Mutations in a minibinder modelled against YwnA

The target is the putative HTH-type transcriptional regulator YwnA.

Target sequence: MIDVRFPTALQMMLSLALAQAEGVERLSSAQLAEGIDSNPTFVRRLLAPLIQAGLVRSAMGRDGGVSLSADAATITLGEIYKAVMGDKKLWTGRSDIPHRCLVSSNVERFFGNLADEVDESVLRLLGMRTLADALLELRTIDAKRK

Starting binder sequence: GKSLKERLKEFARENKEEFKEIFKRYPDSRDFFKAMMEFVRKNLDDPELQDYAFDLFLDFWENGGEFDFDEDF

The two are predicted to dock like this:
Amino acid sequence: MIDVRFPTALQMMLSLALAQAEGVERLSSAQLAEGIDSNPTFVRRLLAPLIQAGLVRSAMGRDGGVSLSADAATITLGEIYKAVMGDKKLWTGRSDIPHRCLVSSNVERFFGNLADEVDESVLRLLGMRTLADALLELRTIDAKRK
Amino acid sequence: GKSLKERLKEFARENKEEFKEIFKRYPDSRDFFKAMMEFVRKNLDDPELQDYAFDLFLDFWENGGEFDFDEDF
């Protein structure tokens, strides 16, 4: 039940940001999937929502490939999250609760409101960080590991 | 029945000319994939097969508007 769509998409976007920073114009969808070493079909399918959100573009033909659609400094982690997670909520509330008292009669709506606040807070937090910020943090982590 | 790969290949063969027309009309990847997924949504009722159609379209796009039906999936 572990949903790895966001971390996988983030790794894909970081790989493209690194390529852009190093002057590599494009990566093939195969190169991108190979670099992640997960299910290649899963990686390639994540390109669909990223392209539809305008975060990634694909150039046609065998000499083409995928690249960021914008500067990494203008792409937020929140945009990536929303693109691949869509309307997925972090929590699913209980349903079919017998209405017997003040709590049981109202807790479904109460929890729904609380869960919406949490979802909004996550998107706001991720919206404060850019892909460029994430790449810089990744480089800092790497420097400390060495 | 047929595997997901075989059903997808059959759909592509049956609609080959329409896929080529969409490819010619939409040179931008965002527009191309949007149009292709919309075509699949209207013409293919199986949601699981719709999800797998993107791989077919990506291969088609990366091959310059050609299907490679001779390669095994």

All structures here are modelled, and every binding outcome is a prediction drawn from them rather than a measurement.

The first mutant changes the binder by S29→D, R30→G, D59→N and E62→F, and is a poorer predicted binder than the starting design, which remains the baseline. Originally, binder S29 and R30 hydrogen-bond to target S58 and Q52, respectively, while binder D59 and E62 form salt bridges with target R44. The mutant cannot be placed reliably on the target, perhaps because so much polar pairing is disturbed at once.

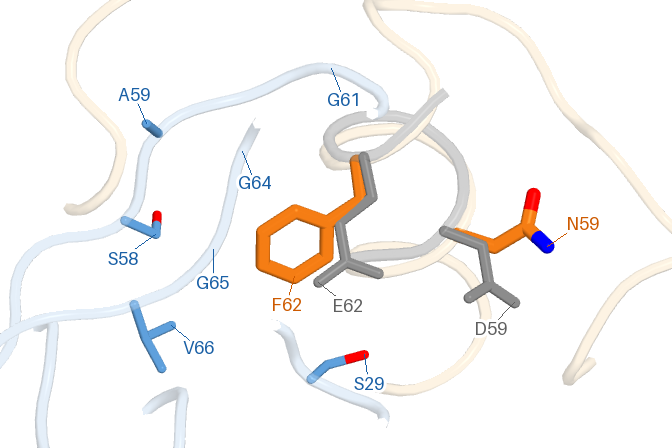
Binder E62→F and D59→N near target S29, S58 and G61, with old side chains gray, new ones orange and target residues blue. Throughout, dashed lines are the polar contacts of just the one model drawn; the description keeps to bonds found in a majority of the models.

With F23→P and F33→Y, the modelled interaction gets weaker. Binder F23, in helix 1, rests against target M60, and binder F33, in helix 2, against target I51. No dependable complex emerges, but proline could distort the first helix, and tyrosine brings a hydroxyl to a nonpolar contact.

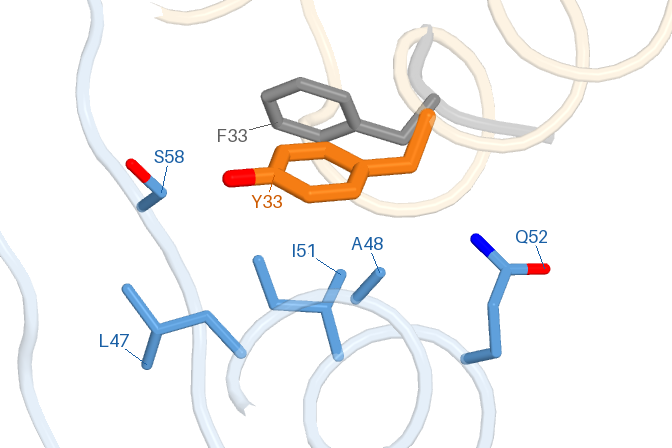
Binder F33→Y beside target A48, I51 and Q52.

Pairing F33→R with D59→E is predicted to diminish binding. Glutamate keeps the charge that suits target R44, whereas arginine puts a charge against hydrophobic target I51. The arginine is thus the likelier cause, although the binding mode is unresolved.

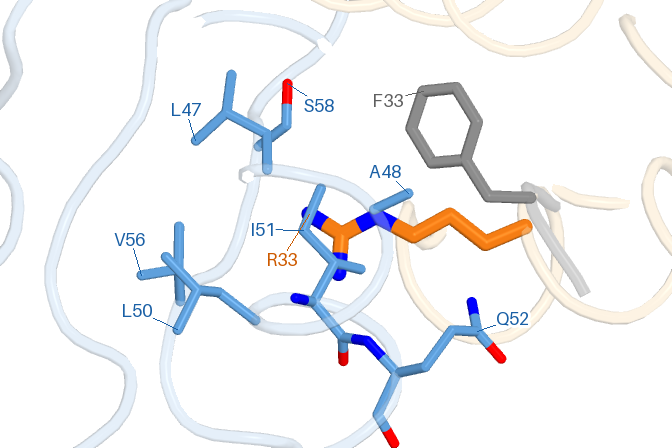
Binder F33→R laid onto the baseline pose, near target L47, A48 and I51.

E62→D and G64→E together are predicted to be harmful, and leave the binder's placement uncertain. Binder E62 reaches both target S29 and R44, which the shorter aspartate may fail to do. Binder G64 lies in a loop grazing target G61, where a side chain might not fit.

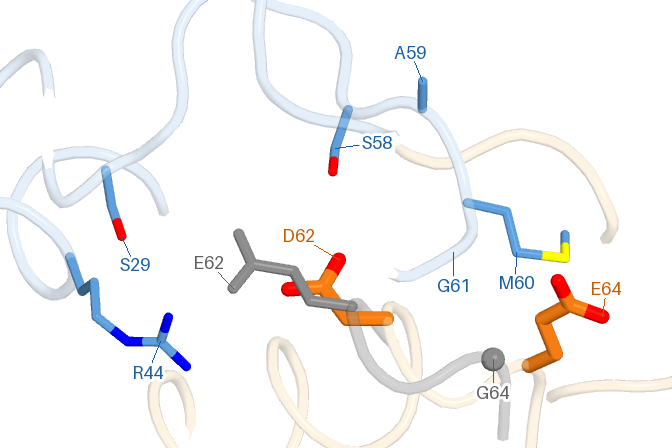
Binder E62→D and G64→E near target S29, R44 and G61.

The mutant carrying A12→V, R13→E, S29→P and F57→Y is a poorer predicted binder. Of these binder positions, only 29 has steady target contact, hydrogen-bonding to the backbone of target S58. Proline removes the hydroxyl and may strain helix 2, though the other mutations could affect the fold and the model gives no clear pose.

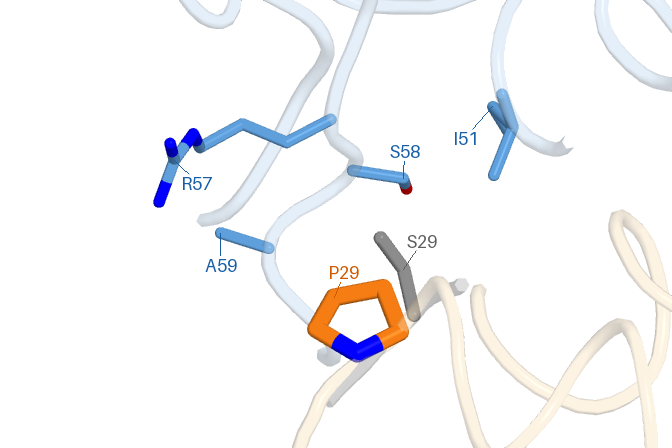
Binder S29→P laid onto the baseline pose, near target I51, R57 and S58.

F23→L, V40→A, L58→Y and D59→L are predicted to boost binding greatly, and all enter the baseline. In helix 3, binder L58 lay against only target R44; the tyrosine also reaches target S29, L47 and S58, hydrogen-bonding to the last. Binder L59 trades a salt bridge with target R44 for packing against it. Binder L23 keeps the contact with target M60, and A40 makes no steady contact. The broader fit of the aromatic ring plausibly outweighs the lost salt bridges, including binder E62 to target R44 and binder D55 to target R45, but no mutation is tested alone.

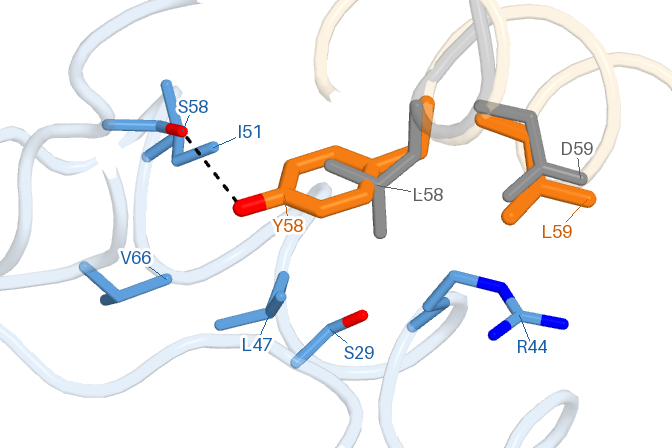
Binder L58→Y and D59→L among target S29, R44, L47 and S58.

The modelled interaction gets much weaker with L23→D and Y58→I, and no trustworthy pose remains. Aspartate sets a charge beside the nonpolar side chain of target M60. Isoleucine lacks the reach and hydroxyl with which binder Y58 spans target R44 to S58. Either could account for the loss.

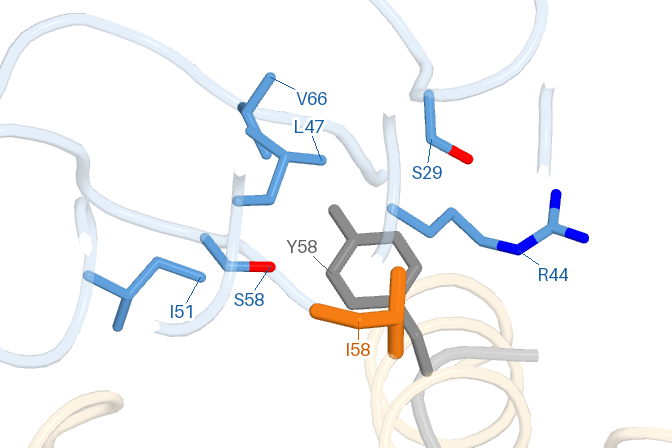
Binder Y58→I facing target S29, R44, L47 and S58.

D51→N with L59→G is predicted to be harmless but no improvement, so the baseline stays. Binder residue 51 loses its backbone hydrogen bond to target R45, and G59 only skims target R44, while binder E62 regains its salt bridge to that arginine. The changes may offset each other, suggesting that leucine at binder position 59 is dispensable.

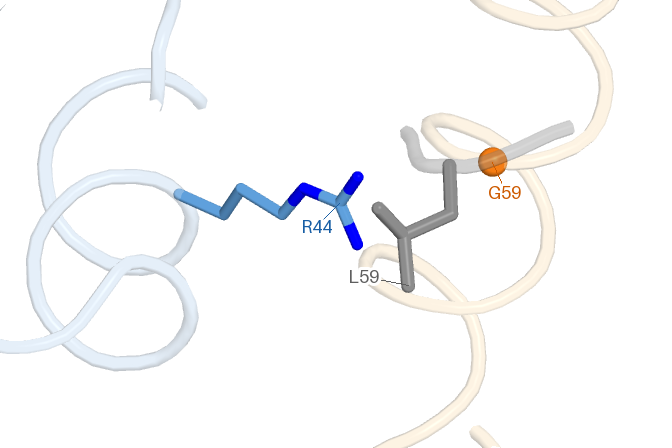
Binder L59→G beside target R44.

Introducing R30→H, W61→L, E62→L and G65→I gives a far poorer predicted binder with no settled position. In the baseline, binder R30 holds target Q52, and binder W61 lies along target S58, A59 and M60, hydrogen-bonding to S58. Binder E62 bonds to target S29, and binder G65 brushes target M60. Neither leucine can make side-chain hydrogen bonds, which may loosen the hold around this target loop.

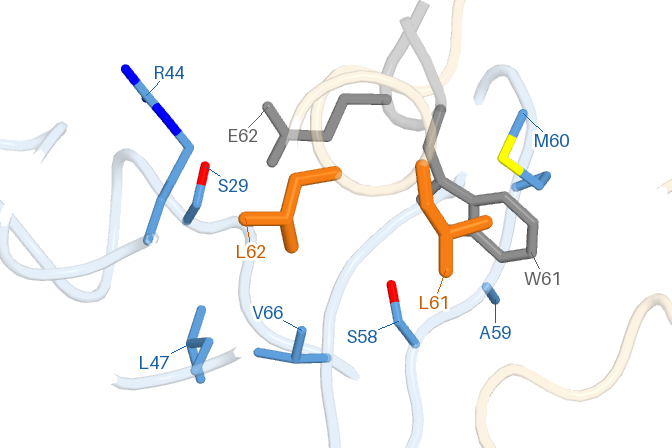
Binder E62→L and W61→L near target S29, S58, A59 and M60.

L23→Q, F33→L, Y58→R and G64→L are predicted to be very harmful. The mutant replaces the binder rings that meet target I51 and L47, makes the partner of target M60 polar, and adds bulk near target G61. An arginine at binder position 58 might also be repelled by target R44, though the pose is too uncertain to tell.

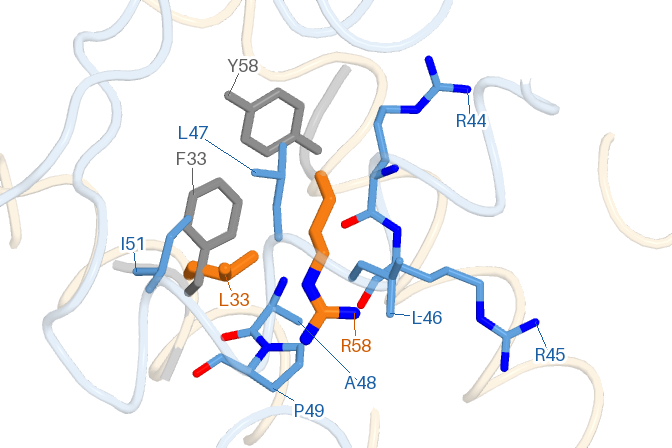
Binder Y58→R and F33→L laid onto the baseline pose, near target R44, L47 and I51.

Next, D55→E and E62→M are predicted to diminish binding sharply. Binder D55 now sits against target T41 and pairs with target R44, and glutamate keeps its charge while adding length. Methionine cannot reproduce the hydrogen bonding of binder E62 to target S29. Crowding or lost bonding may be responsible, as no credible complex is available to separate them.

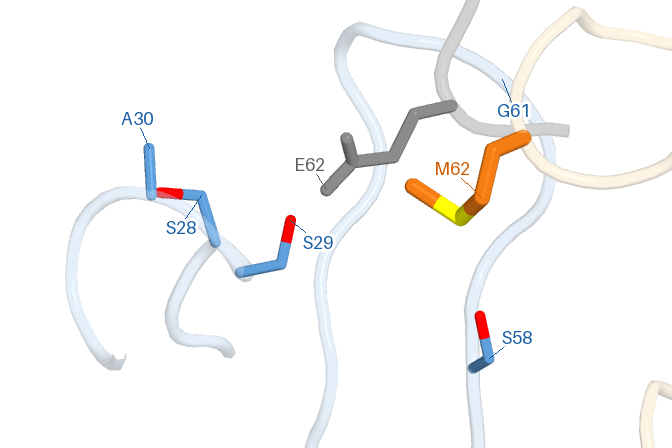
Binder E62→M near target S28, S29 and A30.

Under R30→K, F33→Y, D55→Y and L59→R, the modelled interaction becomes far weaker and its geometry unclear. Binder positions 30 and 33 had met target I51, and both change modestly. More drastically, the binder loses an acid and gains a base next to target R44, which probably makes the local charge unfavorable.

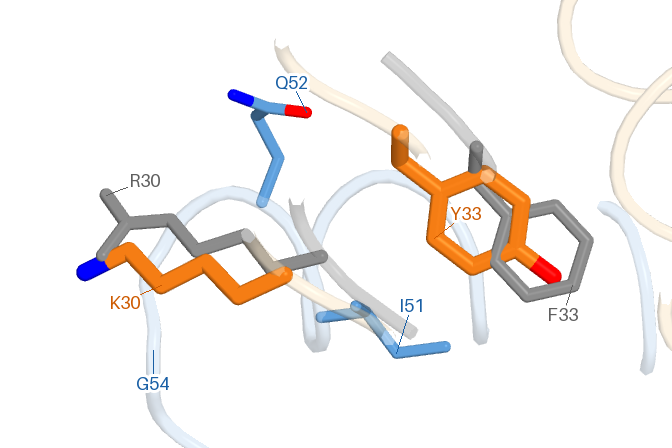
Binder R30→K and F33→Y near target I51, Q52 and G54.

S29→T plus W61→L yields a much poorer predicted binder. Both original binder residues touch and hydrogen-bond to target S58. Threonine keeps a hydroxyl but adds a branch, and leucine gives up the broad indole surface lying against target A59 and M60. The mutant docks unconvincingly, so these explanations are tentative.

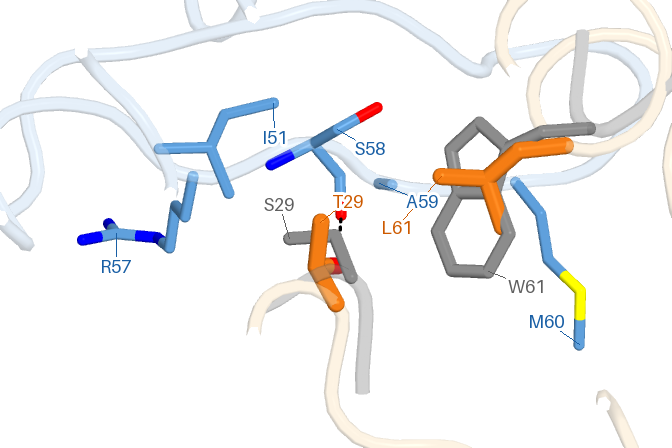
Binder W61→L and S29→T along target R57, S58, A59 and M60.

The combination of D51→E and D55→G is predicted to be very helpful and becomes the baseline. Binder E51 exchanges a backbone hydrogen bond to target R45 for a salt bridge with target R5, presumably thanks to its longer reach. Binder G55 gives up the salt bridge to target R44 and hardly contacts the target. Helix 2 also engages differently: binder R30 leaves target I51 for G54, binder F33 gains target A48, and binder K34 gains target Q52. Removing the side chain at 55 may let the helices settle better, though its share cannot be separated from that of the new salt bridge.

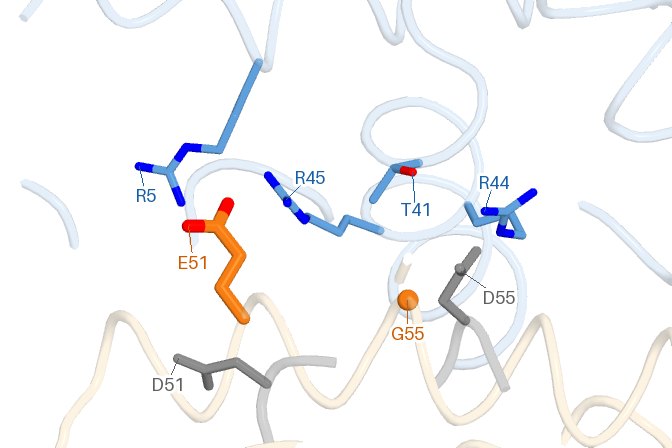
Binder D55→G and D51→E near target R5, T41, R44 and R45.

Predicted binding falls steeply with L23→I, M37→A, E62→F and G64→D, and the pose becomes unreliable. Binder M37 covers target A48, P49 and Q52, which alanine is probably too short to do. Phenylalanine removes the binder's hydrogen bond to target S29, while the other mutations alter the shape presented to target M60 and G61.

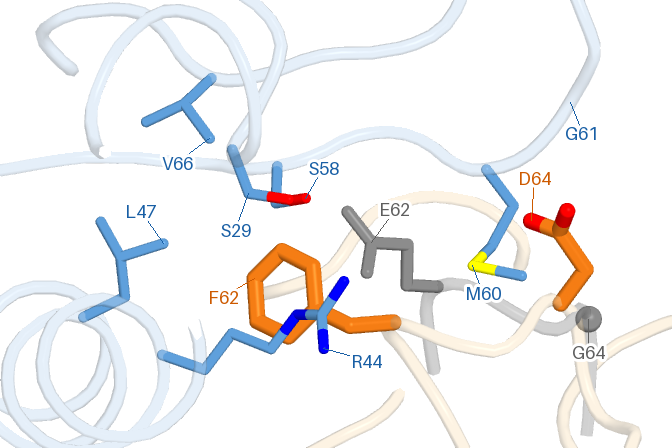
Binder E62→F and G64→D near target S29, M60 and G61.

A mutant with S29→K, R41→F and E51→Q is likewise a far poorer predicted binder, without a well-defined complex. Glutamine cannot keep the salt bridge to target R5, and lysine may be too long for the space by target S58. Binder R41 had only glancing contact with target Q52.

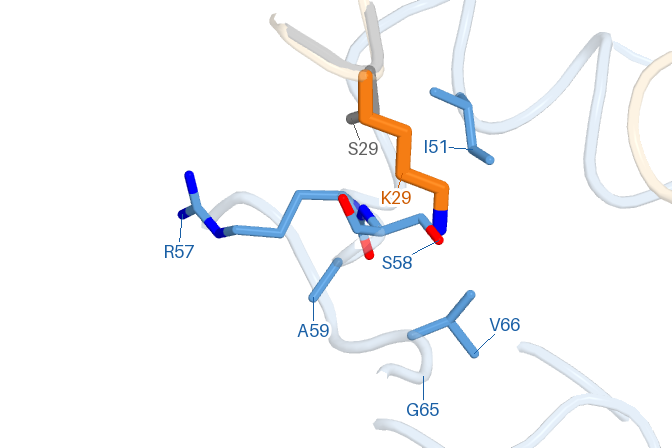
Binder S29→K laid onto the baseline pose, near target I51, R57 and S58.

The modelled interaction gets stronger with S29→A, R30→Q and Y52→M, which are carried forward. Binder A29 loses the hydrogen bond to target S58 and touches it only lightly. Binder Q30 preserves the contacts with target Q52 and G54, and binder M52 still leans on target R45. Elsewhere, binder Y58 loses its hydrogen bond to target S58, binder W61 gains one to the backbone of target A59, and binder F33 reaches target Q52. These shifts do not clearly explain the gain, although alanine's preference for helices may contribute.

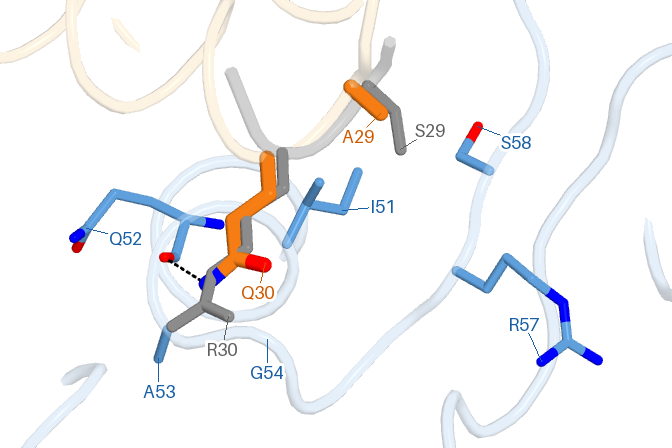
Binder R30→Q and S29→A near target Q52, G54 and S58.

Together, L23→F, A29→Y, F54→E and L59→E are predicted to diminish binding severely. Binder F54 lightly touches target R44, R45, A48 and P49, and binder L59 lies against R44. Acids might seem suited to those arginines, yet no reliable pose results. They remove nonpolar surface, and tyrosine may crowd target I51 and S58. Phenylalanine at binder position 23 was already accommodated beside target M60 in the starting design.

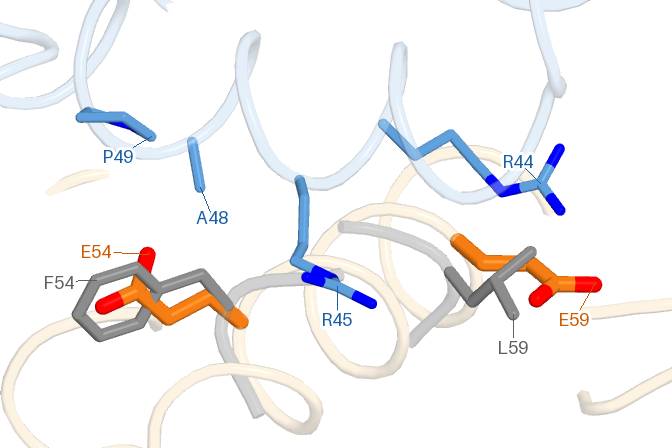
Binder F54→E and L59→E facing target R44, R45, A48 and P49.

A29→S with D72→N is predicted to be harmful, and the baseline is kept. Binder S29 recovers its hydrogen bond to target S58, and binder N72, in the terminal loop, adds a backbone bond to target T41 while keeping that to R44. Binder W61 loses its bond to target A59, and a negative charge disappears near target R44. Either loss may matter, but the contacts alone do not account for the decline.

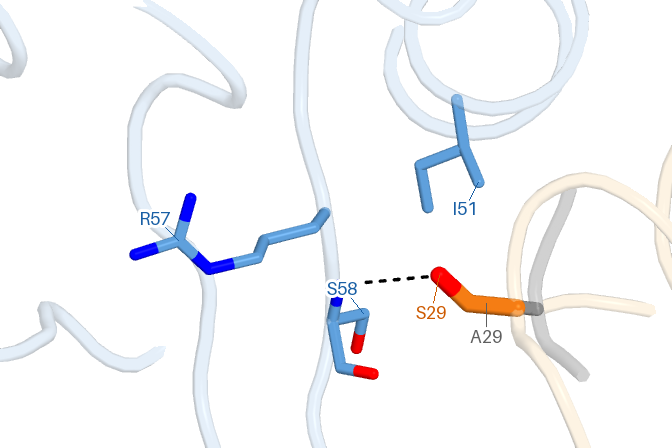
Binder A29→S beside target I51, R57 and S58.

The best design overall is a far better predicted binder than the start and has a confidently modelled interface. It carries F23→L, S29→A, R30→Q, V40→A, D51→E, Y52→M, D55→G, L58→Y and D59→L.

Final binder sequence: GKSLKERLKEFARENKEEFKEILKRYPDAQDFFKAMMEFARKNLDDPELQEMAFGLFYLFWENGGEFDFDEDF

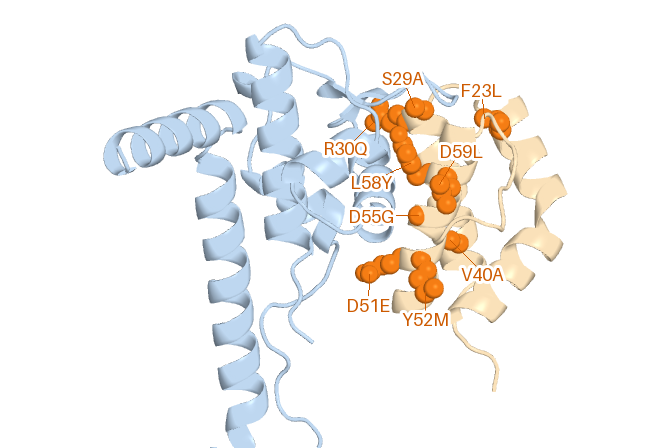
The final complex, with the target pale blue, the binder pale orange and side chains that differ from the start as orange spheres.

Since every mutant combines mutations, the preferences at individual positions are inferred. The predictions favor nonpolar coverage of the target helix from R44 to Q52: tyrosine at binder position 58 against target R44, L47, I51 and V66, and phenylalanine at 33 with methionine at 37 over target A48 to Q52. Glutamine or arginine at binder position 30 can bond to the backbone of target Q52. Around target S58 to R62, they favor tryptophan at binder position 61, a hydrophobic residue such as leucine at 23, and glutamate at 62, which also bonds to target S29. All mutants replacing binder F33, Y58, W61 or E62 fare worse.

Charge appears most useful as glutamate at binder position 51, paired with target R5, whereas target R44 and R45 can be met by packing and backbone hydrogen bonds without salt bridges. The predictions favor small residues at binder positions 29, 55 and 64, with alanine at 29 and glycine at the others. They argue against proline in the binding helices, charges facing target I51 or M60, added positive charge near target R44, and bulk beside target S58 at binder position 29.